Client: What is the starting design, and how does it sit?

Consultant: It is a helical minibinder of 91 residues, against a carrier domain-containing protein from Vibrio caribbeanicus.

Client: Here is the target sequence: MNSVIDLAEYICKFIIYIRPEYSSITEVPLNDTLDDLGIESMDIVELQVCLLDEHHFDLSDYAHENIFNKTILELSELIFDDICQAA

And the starting binder: HAFARKLERYIEANRRLAGRLRRYPRVTQMNMDFAIDMLRKEGGAVLAAAGRPGEAERVVERYEAAFDASSDPVQVILDMLEEALRRVRAL

This is the structural model for those sequences.
């Protein structure tokens, strides 16, 4: 299912993959920013490659300086809106 | 040299992802934009503190032009990061 929450779960799984210290997360941290979680620019680049390879999701021009101030929920909303417009 | 280690990590990641990045020009542009921002802010601060203000911007300006003109923009990003690393290591 393609929902905002499904996307948030995907992003959380990606974060656990790149940061094993988060492997104990039991709830998606919807209100944490990417900065709060220690996400760097190269992590975003790799996430975008994975989203395109695996799910054909394109972050387009939303992945800029302000992306690190966005919460997991806000990022998921941006991705979902992009998918809906492409449909 | 903390920034040098960051540059080394970025170079390694770009080499690992290079083939996949070449498939996605929009992601490659995003990668260049992030790299430029990092060099202007963090690289600018490191080089200015070492008595070399303006060096980060000169690197960025050169490689922005090369990126726009290149048939292999992924390699231009790598070349830019390698040049930045050489300058930081020379401090």
């Amino acid at each position: 299912m393609n929902s905002v929450i499904d996307l948030a779960e995907y992003i959380c799984k990606f974060i656990i993959y790149i940061r094993p210290e988060y492997s104990s997360i039991t709830e998606v941290p919807l209100n944490d920013t990417l900065d709060d979680l220690g996400i760097e620019s190269m992590d975003i680049v790799e996430l975008q490659v994975c989203l395109l390879d695996e799910h054909h999701f394109d972050l387009s021009d939303y992945a800029h300086e302000n992306i690190f101030n966005k919460t997991i929920l806000e990022l998921s909303e941006l991705i979902f809106d992009d998918i809906c417009q492409a449909a | 040299h903390a920034f040098a280690r960051k540059l080394e990590r970025y170079i390694e990641a770009n080499r690992r992802l290079a083939g996949r990045l070449r498939r996605y020009p929009r992601v490659t542009q995003m990668n260049m934009d992030f790299a430029i921002d990092m060099l202007r802010k963090e690289g600018g601060a490191v080089l200015a503190a070492a008595g070399r203000p303006g060096e980060a911007e000169r690197v960025v300006e050169r490689y922005e032009a090369a990126f726009d003109a290149s048939s292999d923009p992924v390699q231009v990003i790598l070349d830019m990061l390698e040049e930045a690393l050489r300058r930081v290591r020379a401090l």

Consultant: Every structure and outcome here comes from prediction, with no binding measured. The binder's helices 1 and 2 cover a hydrophobic strip formed by the target's M42, V45 and V49. Around it, binder arginines form salt bridges with the target's E40, E46, D53 and D58. Each step is compared with the baseline, the best design so far.

Client: What do R20→Y in helix 1 and N31→D in helix 2 do?

Consultant: Together they are predicted to be deleterious. Y20 still touches the target's V49 but loses arginine's salt bridge to D53. D31 stays against the target's V45, bringing negative charge to a hydrophobic spot on an acidic surface. Either could be responsible.

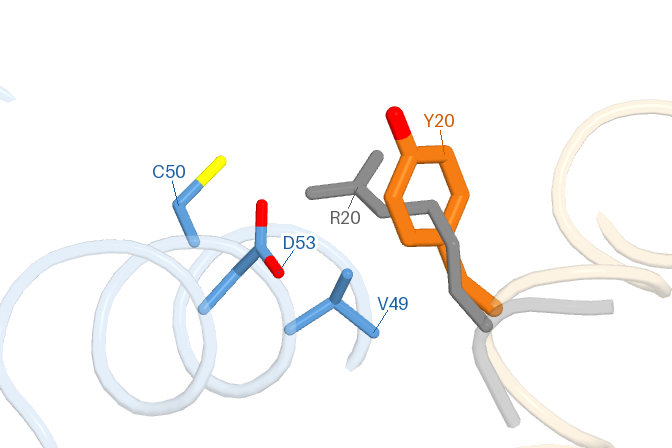
R20→Y beside the target's V49, C50 and D53, with the old side chain gray, the new one orange and target residues blue. Only one of the repeated predictions is pictured each time, with dashes for its possible hydrogen bonds; a bond that most other predictions lack is treated as absent in the text.

Client: And Y10→F, in helix 1?

Consultant: That replacement is predicted to be neutral, so Y10 stays. The ring keeps its contact with the target's M42 and trades S41 for E40, suggesting the hydroxyl matters little in this pose.

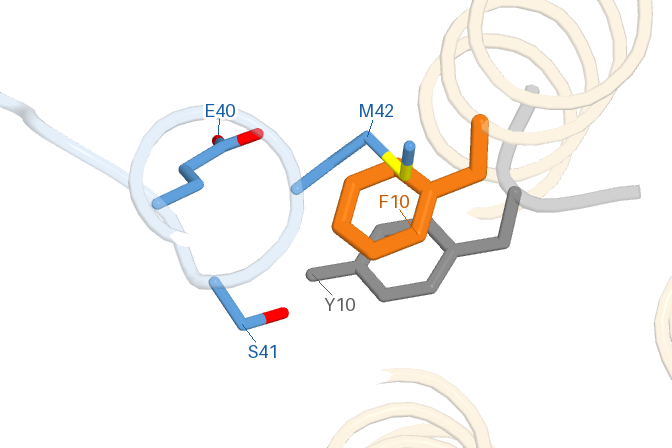
Y10→F with the target's E40, S41 and M42.

Client: What about Y10→I with R20→I?

Consultant: Expect a much weaker binder. The prediction finds no reliable placement, so new contacts cannot be read. The pair removes both the ring on the target's M42 and the charge facing D53, and their effects cannot be separated.

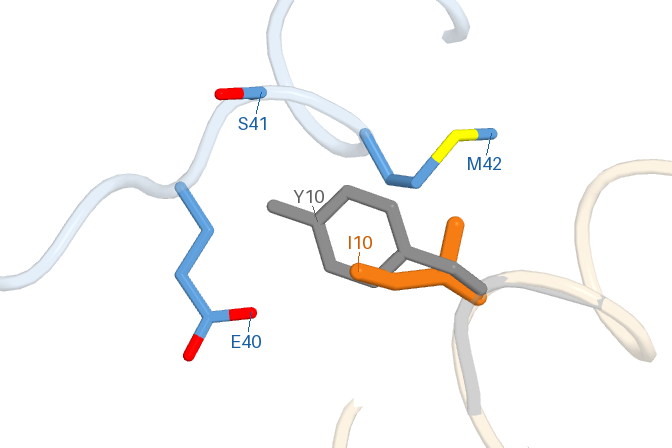
Y10→I, laid onto the earlier design's pose, near the target's E40, S41 and M42.

Client: How do N31→H and F34→L fare in helix 2?

Consultant: This variant is expected to be a weaker binder. H31 adds the target's M42 to its V45 contact. However, F34 rests against the target's S41, I44, A63 and F68, and leucine retains only S41. The lost coverage may outweigh the gain.

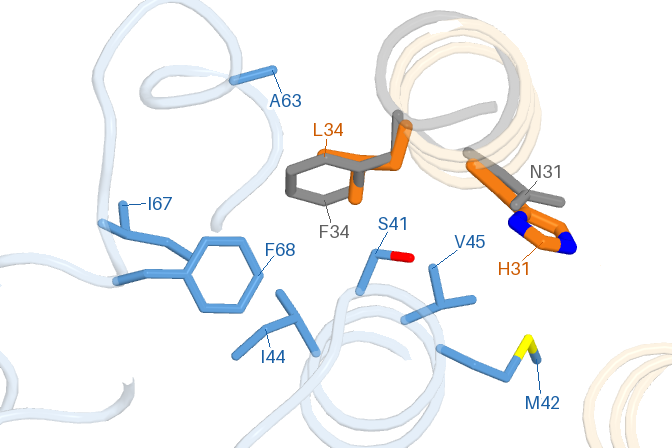
N31→H and F34→L with target residues including S41, M42, I44, V45 and F68.

Client: What does R20→V do alone?

Consultant: It is predicted to be deleterious. Valine preserves the contact with the target's V49 but cannot pair with D53. Arginine probably suits this position because its hydrocarbon stem and charged tip serve both.

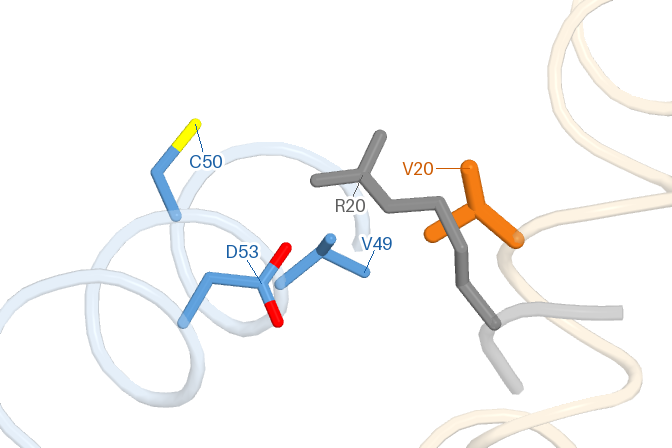
R20→V with the target's V49, C50 and D53.

Client: And A13→E with N14→H, in helix 1?

Consultant: The pair is predicted to be beneficial and enters the baseline. Both old residues lean on the target's M42, whereas the new ones only graze it and its neighbors. Elsewhere, the binder's K6 gains a salt bridge to the target's E40 and R9 gains one to D43, while the binder's M30 loses packing. The benefit may come from this resettling, and neither replacement can claim it alone.

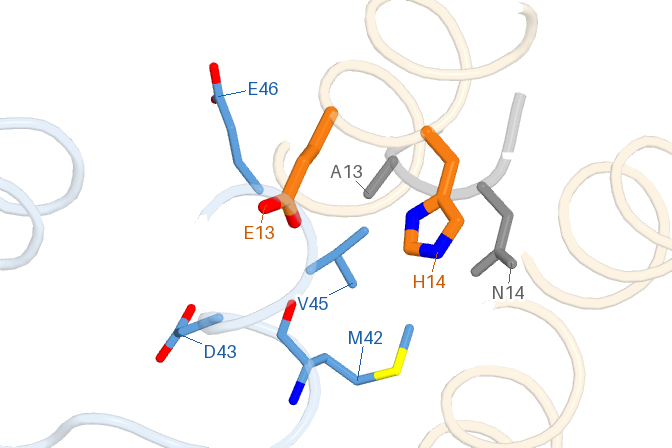
A13→E and N14→H with the target's M42, D43, V45 and E46.

Client: What about Y24→K, in the loop after helix 1?

Consultant: The predicted effect is neutral, and Y24 remains. Lysine keeps the contact with the target's L52, adds V49, and swaps a hydrogen bond to D53 for a salt bridge. The binder's R23 loses its own bridge to D53, perhaps cancelling the gain.

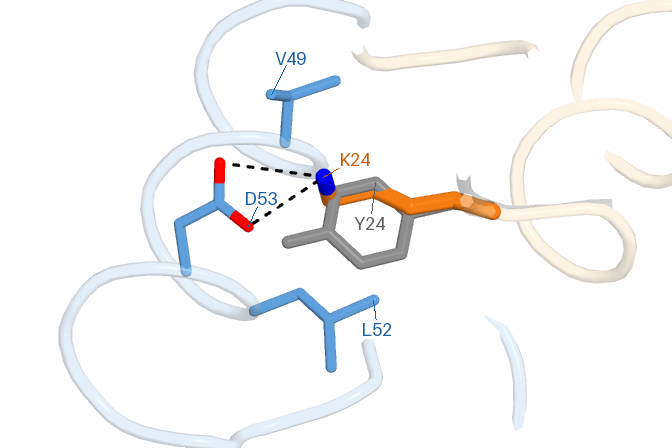
Y24→K with the target's V49, L52 and D53.

Client: And F34→L by itself?

Consultant: That gives what is expected to be a weaker binder. In this baseline, phenylalanine covers the target's S41, M42 and I44, while leucine touches S41 and H64. The broad ring seems better at reaching the hydrophobic side chains.

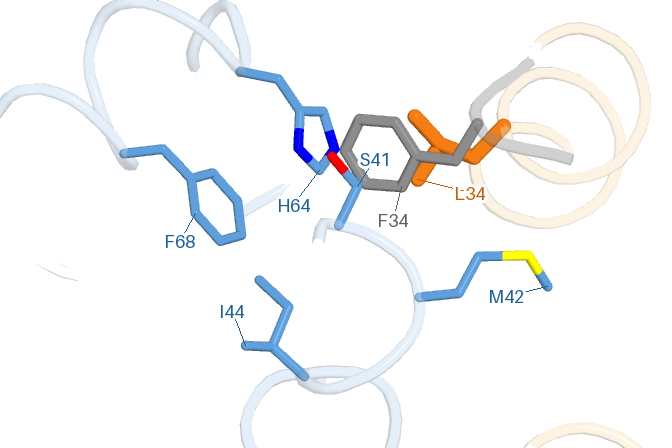
F34→L with the target's S41, M42, I44, H64 and F68.

Client: What happens with R23→F in helix 1 and A35→V in helix 2?

Consultant: They are predicted to be neutral together and are not carried forward. F23 gives up the salt bridge to the target's D53, while V35 touches M42 as alanine does. That bridge may be dispensable, unless other shifts compensate.

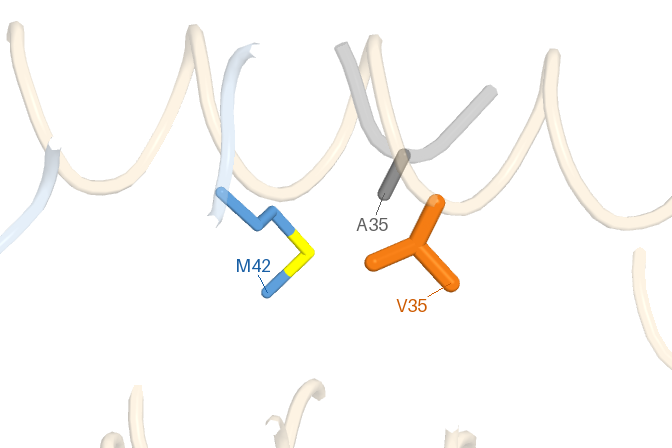
A35→V with the target's M42.

Client: And R9→F, in helix 1?

Consultant: Predicted binding is about unchanged, so R9 stays. Arginine pairs with the target's D43 but also lies near the target's positive R19. Phenylalanine only brushes D43, possibly shedding attraction and repulsion together.

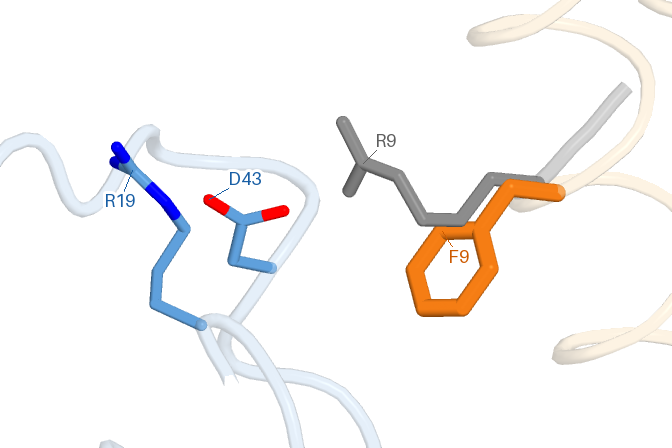
R9→F with the target's R19 and D43.

Client: What does A49→E do, further along helix 2?

Consultant: It is expected to make a stronger binder and joins the baseline. Neither side chain has a lasting target contact, and the binder's F34 loses its contact with the target's M42. The contacts do not explain this gain.

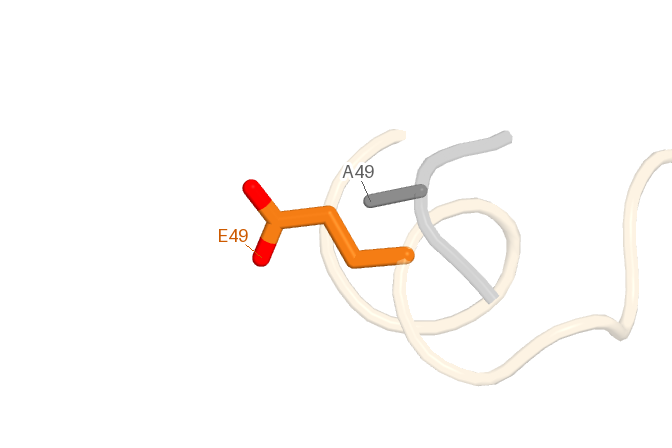
A49→E, with no target residue close enough to draw.

Client: How about A35→K?

Consultant: That is predicted to be strongly deleterious. Alanine sits against the target's M42, whereas lysine only skims S41 and M42. The salt bridges from the binder's K6 to the target's E40 and from R9 to D43 disappear, with R9 turning to E40. A long, charged side chain probably fits this hydrophobic spot poorly.

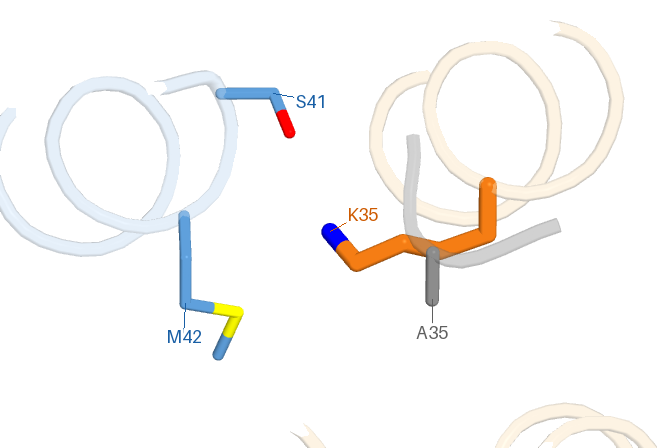
A35→K with the target's S41 and M42.

Client: And L21→H in helix 1, with A35→V?

Consultant: A much weaker binder is expected. Leucine spans the target's V45 and V49, but the more polar histidine keeps only V45, and V35 loses hold of M42. Since A35→V appears in an earlier neutral pair, suspicion falls on H21, though it is not isolated.

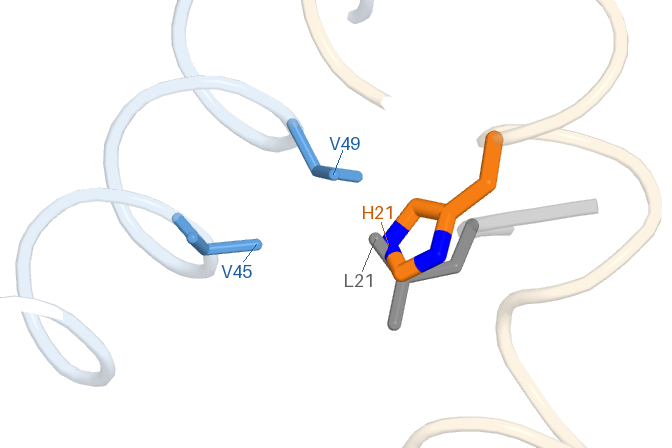
L21→H with the target's V45 and V49.

Client: What about Y10→I with R26→F, near the start of helix 2?

Consultant: The prediction is strongly deleterious. I10 keeps the target's M42 but loses the hydrogen bond that tyrosine now makes to D43. F26 lies against the target's L52 and D58, giving up salt bridges to D58 and D61. Both remove partners for acidic groups, so either could matter.

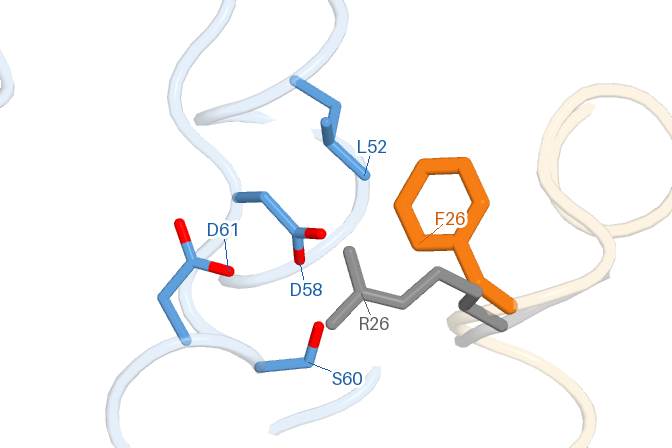
R26→F with the target's L52, D58, S60 and D61.

Client: And R9→Q?

Consultant: It is expected to be a weaker binder. Glutamine loses the salt bridge to the target's D43 and finds no stable contact. Phenylalanine loses that bridge too with a neutral result, so charge cannot be the whole explanation. Its bulk or the different baseline may matter.

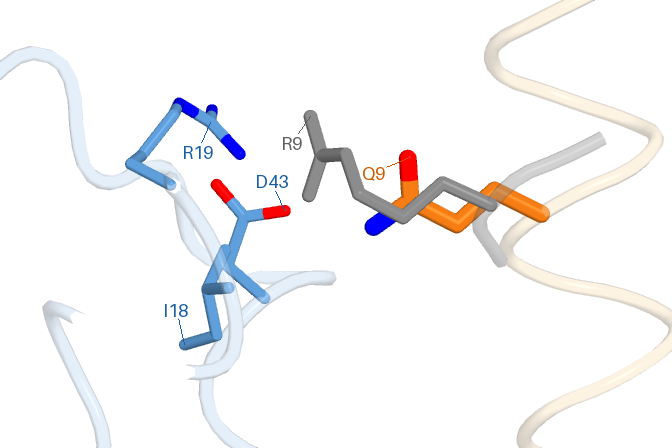
R9→Q with the target's I18, R19 and D43.

Client: What does K6→A do, early in helix 1?

Consultant: This replacement is predicted to be highly deleterious. Alanine cannot make lysine's salt bridge to the target's E40, and the binder's R9 and Y10 also lose their bonds to the target's D43. K6 appears to anchor this end of the helix.

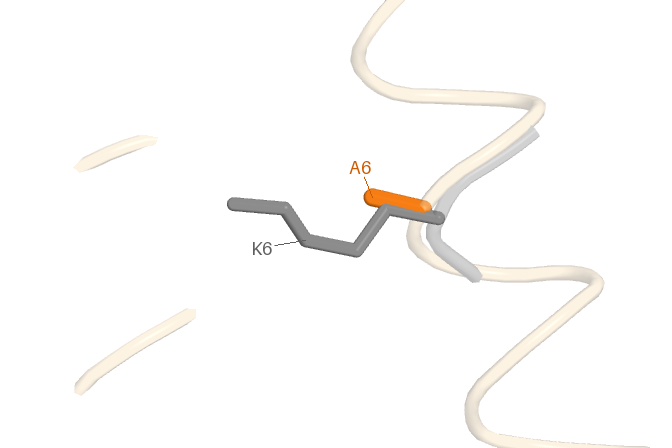
K6→A, with the old binder laid onto the new pose and no target residue close enough to draw.

Client: And N31→H with R89→K, in helix 4?

Consultant: The result is expected to be a stronger binder and becomes the baseline. Where asparagine touches only the target's V45, histidine also reaches M42 and hydrogen-bonds to Q48. Position 89 stays clear of the target, making H31 the likelier contributor, though that is unproven. Unlike the earlier H31 variant, this one retains F34.

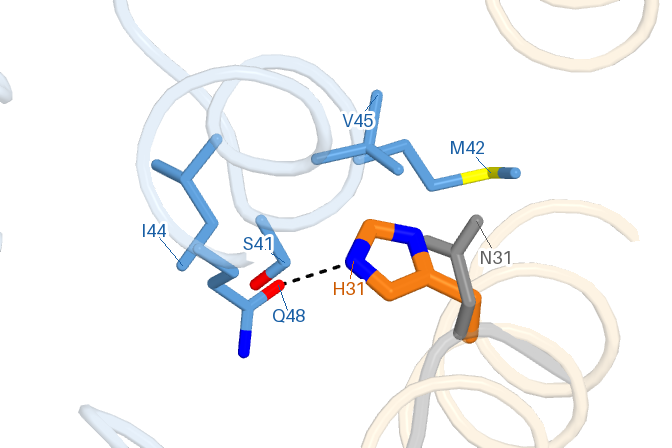
N31→H with the target's S41, M42, I44, V45 and Q48.

Client: What happens with H14→N and H31→N?

Consultant: Restoring both asparagines is predicted to be strongly deleterious. Position 14 moves from the target's V45 to M42, and position 31 loses M42 and the Q48 hydrogen bond. The binder's K6 and Y10 also release the target's E40 and D43. The histidines may steady the pose, but their shares are unknown.

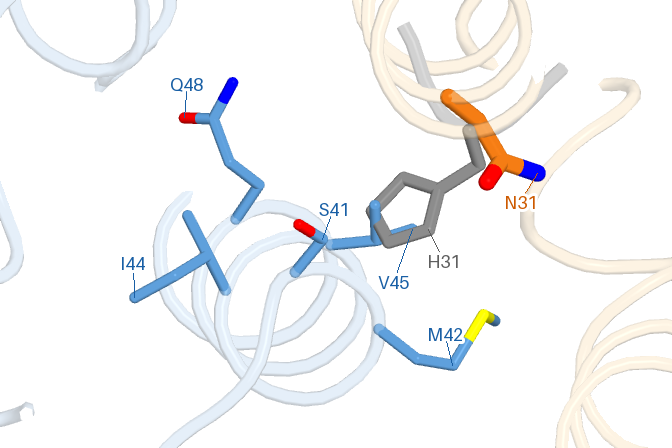
H31→N with the target's S41, M42, I44, V45 and Q48.

Client: And Q75→E, in helix 4?

Consultant: This is expected to be a far weaker binder. Neither residue holds a target contact. The binder's M38 loses the target's M42, and the binder's E13 comes near the target's like-charged E46, but the contacts do not clearly explain so large an effect.

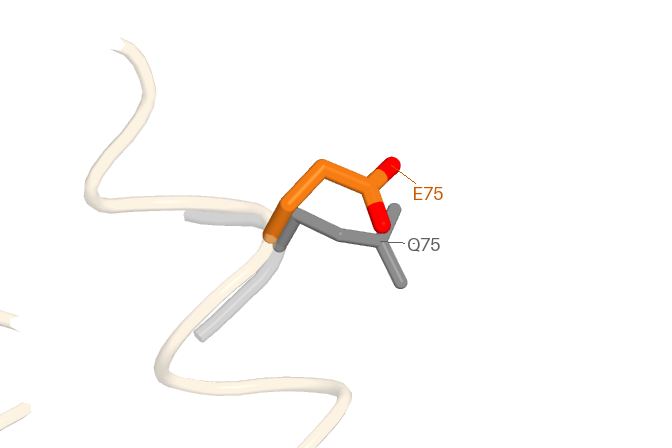
Q75→E, with no target residue close enough to draw.

Client: Which design comes out best overall?

Consultant: The one carrying A13→E, N14→H, N31→H, A49→E and R89→K. It is expected to be a much stronger binder than the start, with a confidently predicted interface.

Its sequence is: HAFARKLERYIEEHRRLAGRLRRYPRVTQMHMDFAIDMLRKEGGAVLAEAGRPGEAERVVERYEAAFDASSDPVQVILDMLEEALRRVKAL

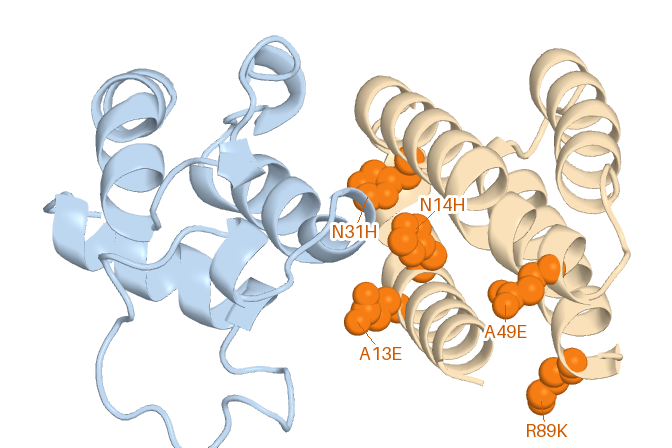
The final complex, with the target pale blue, the binder pale orange and side chains that differ from the start as orange spheres.

Client: So what does this target want from a binder?

Consultant: The predictions favor a hydrophobic center edged with partners for acidic residues. Over the target's M42, V45 and V49, they favor binder rings at 10 and 34, leucine at 21 and a small nonpolar residue at 35. They also favor histidines at 14 and 31, the latter reaching the target's Q48, although neither is tested alone.

At the edges, the clearest support is for K6 facing the target's E40 and R20 facing D53. The binder's R26 pairs with the target's D58 and D61, and Y10 bonds to D43, with support only from paired replacements. Binder positions 23 and 24 look more tolerant, and position 9 accepts phenylalanine but suffers with glutamine.

The predictions argue against removing the charge at 6 or 20, shrinking F34, or placing lysine at 35. Away from the interface, glutamate is favored at 49 and disfavored at 75, so a position without target contacts should not be assumed safe to change.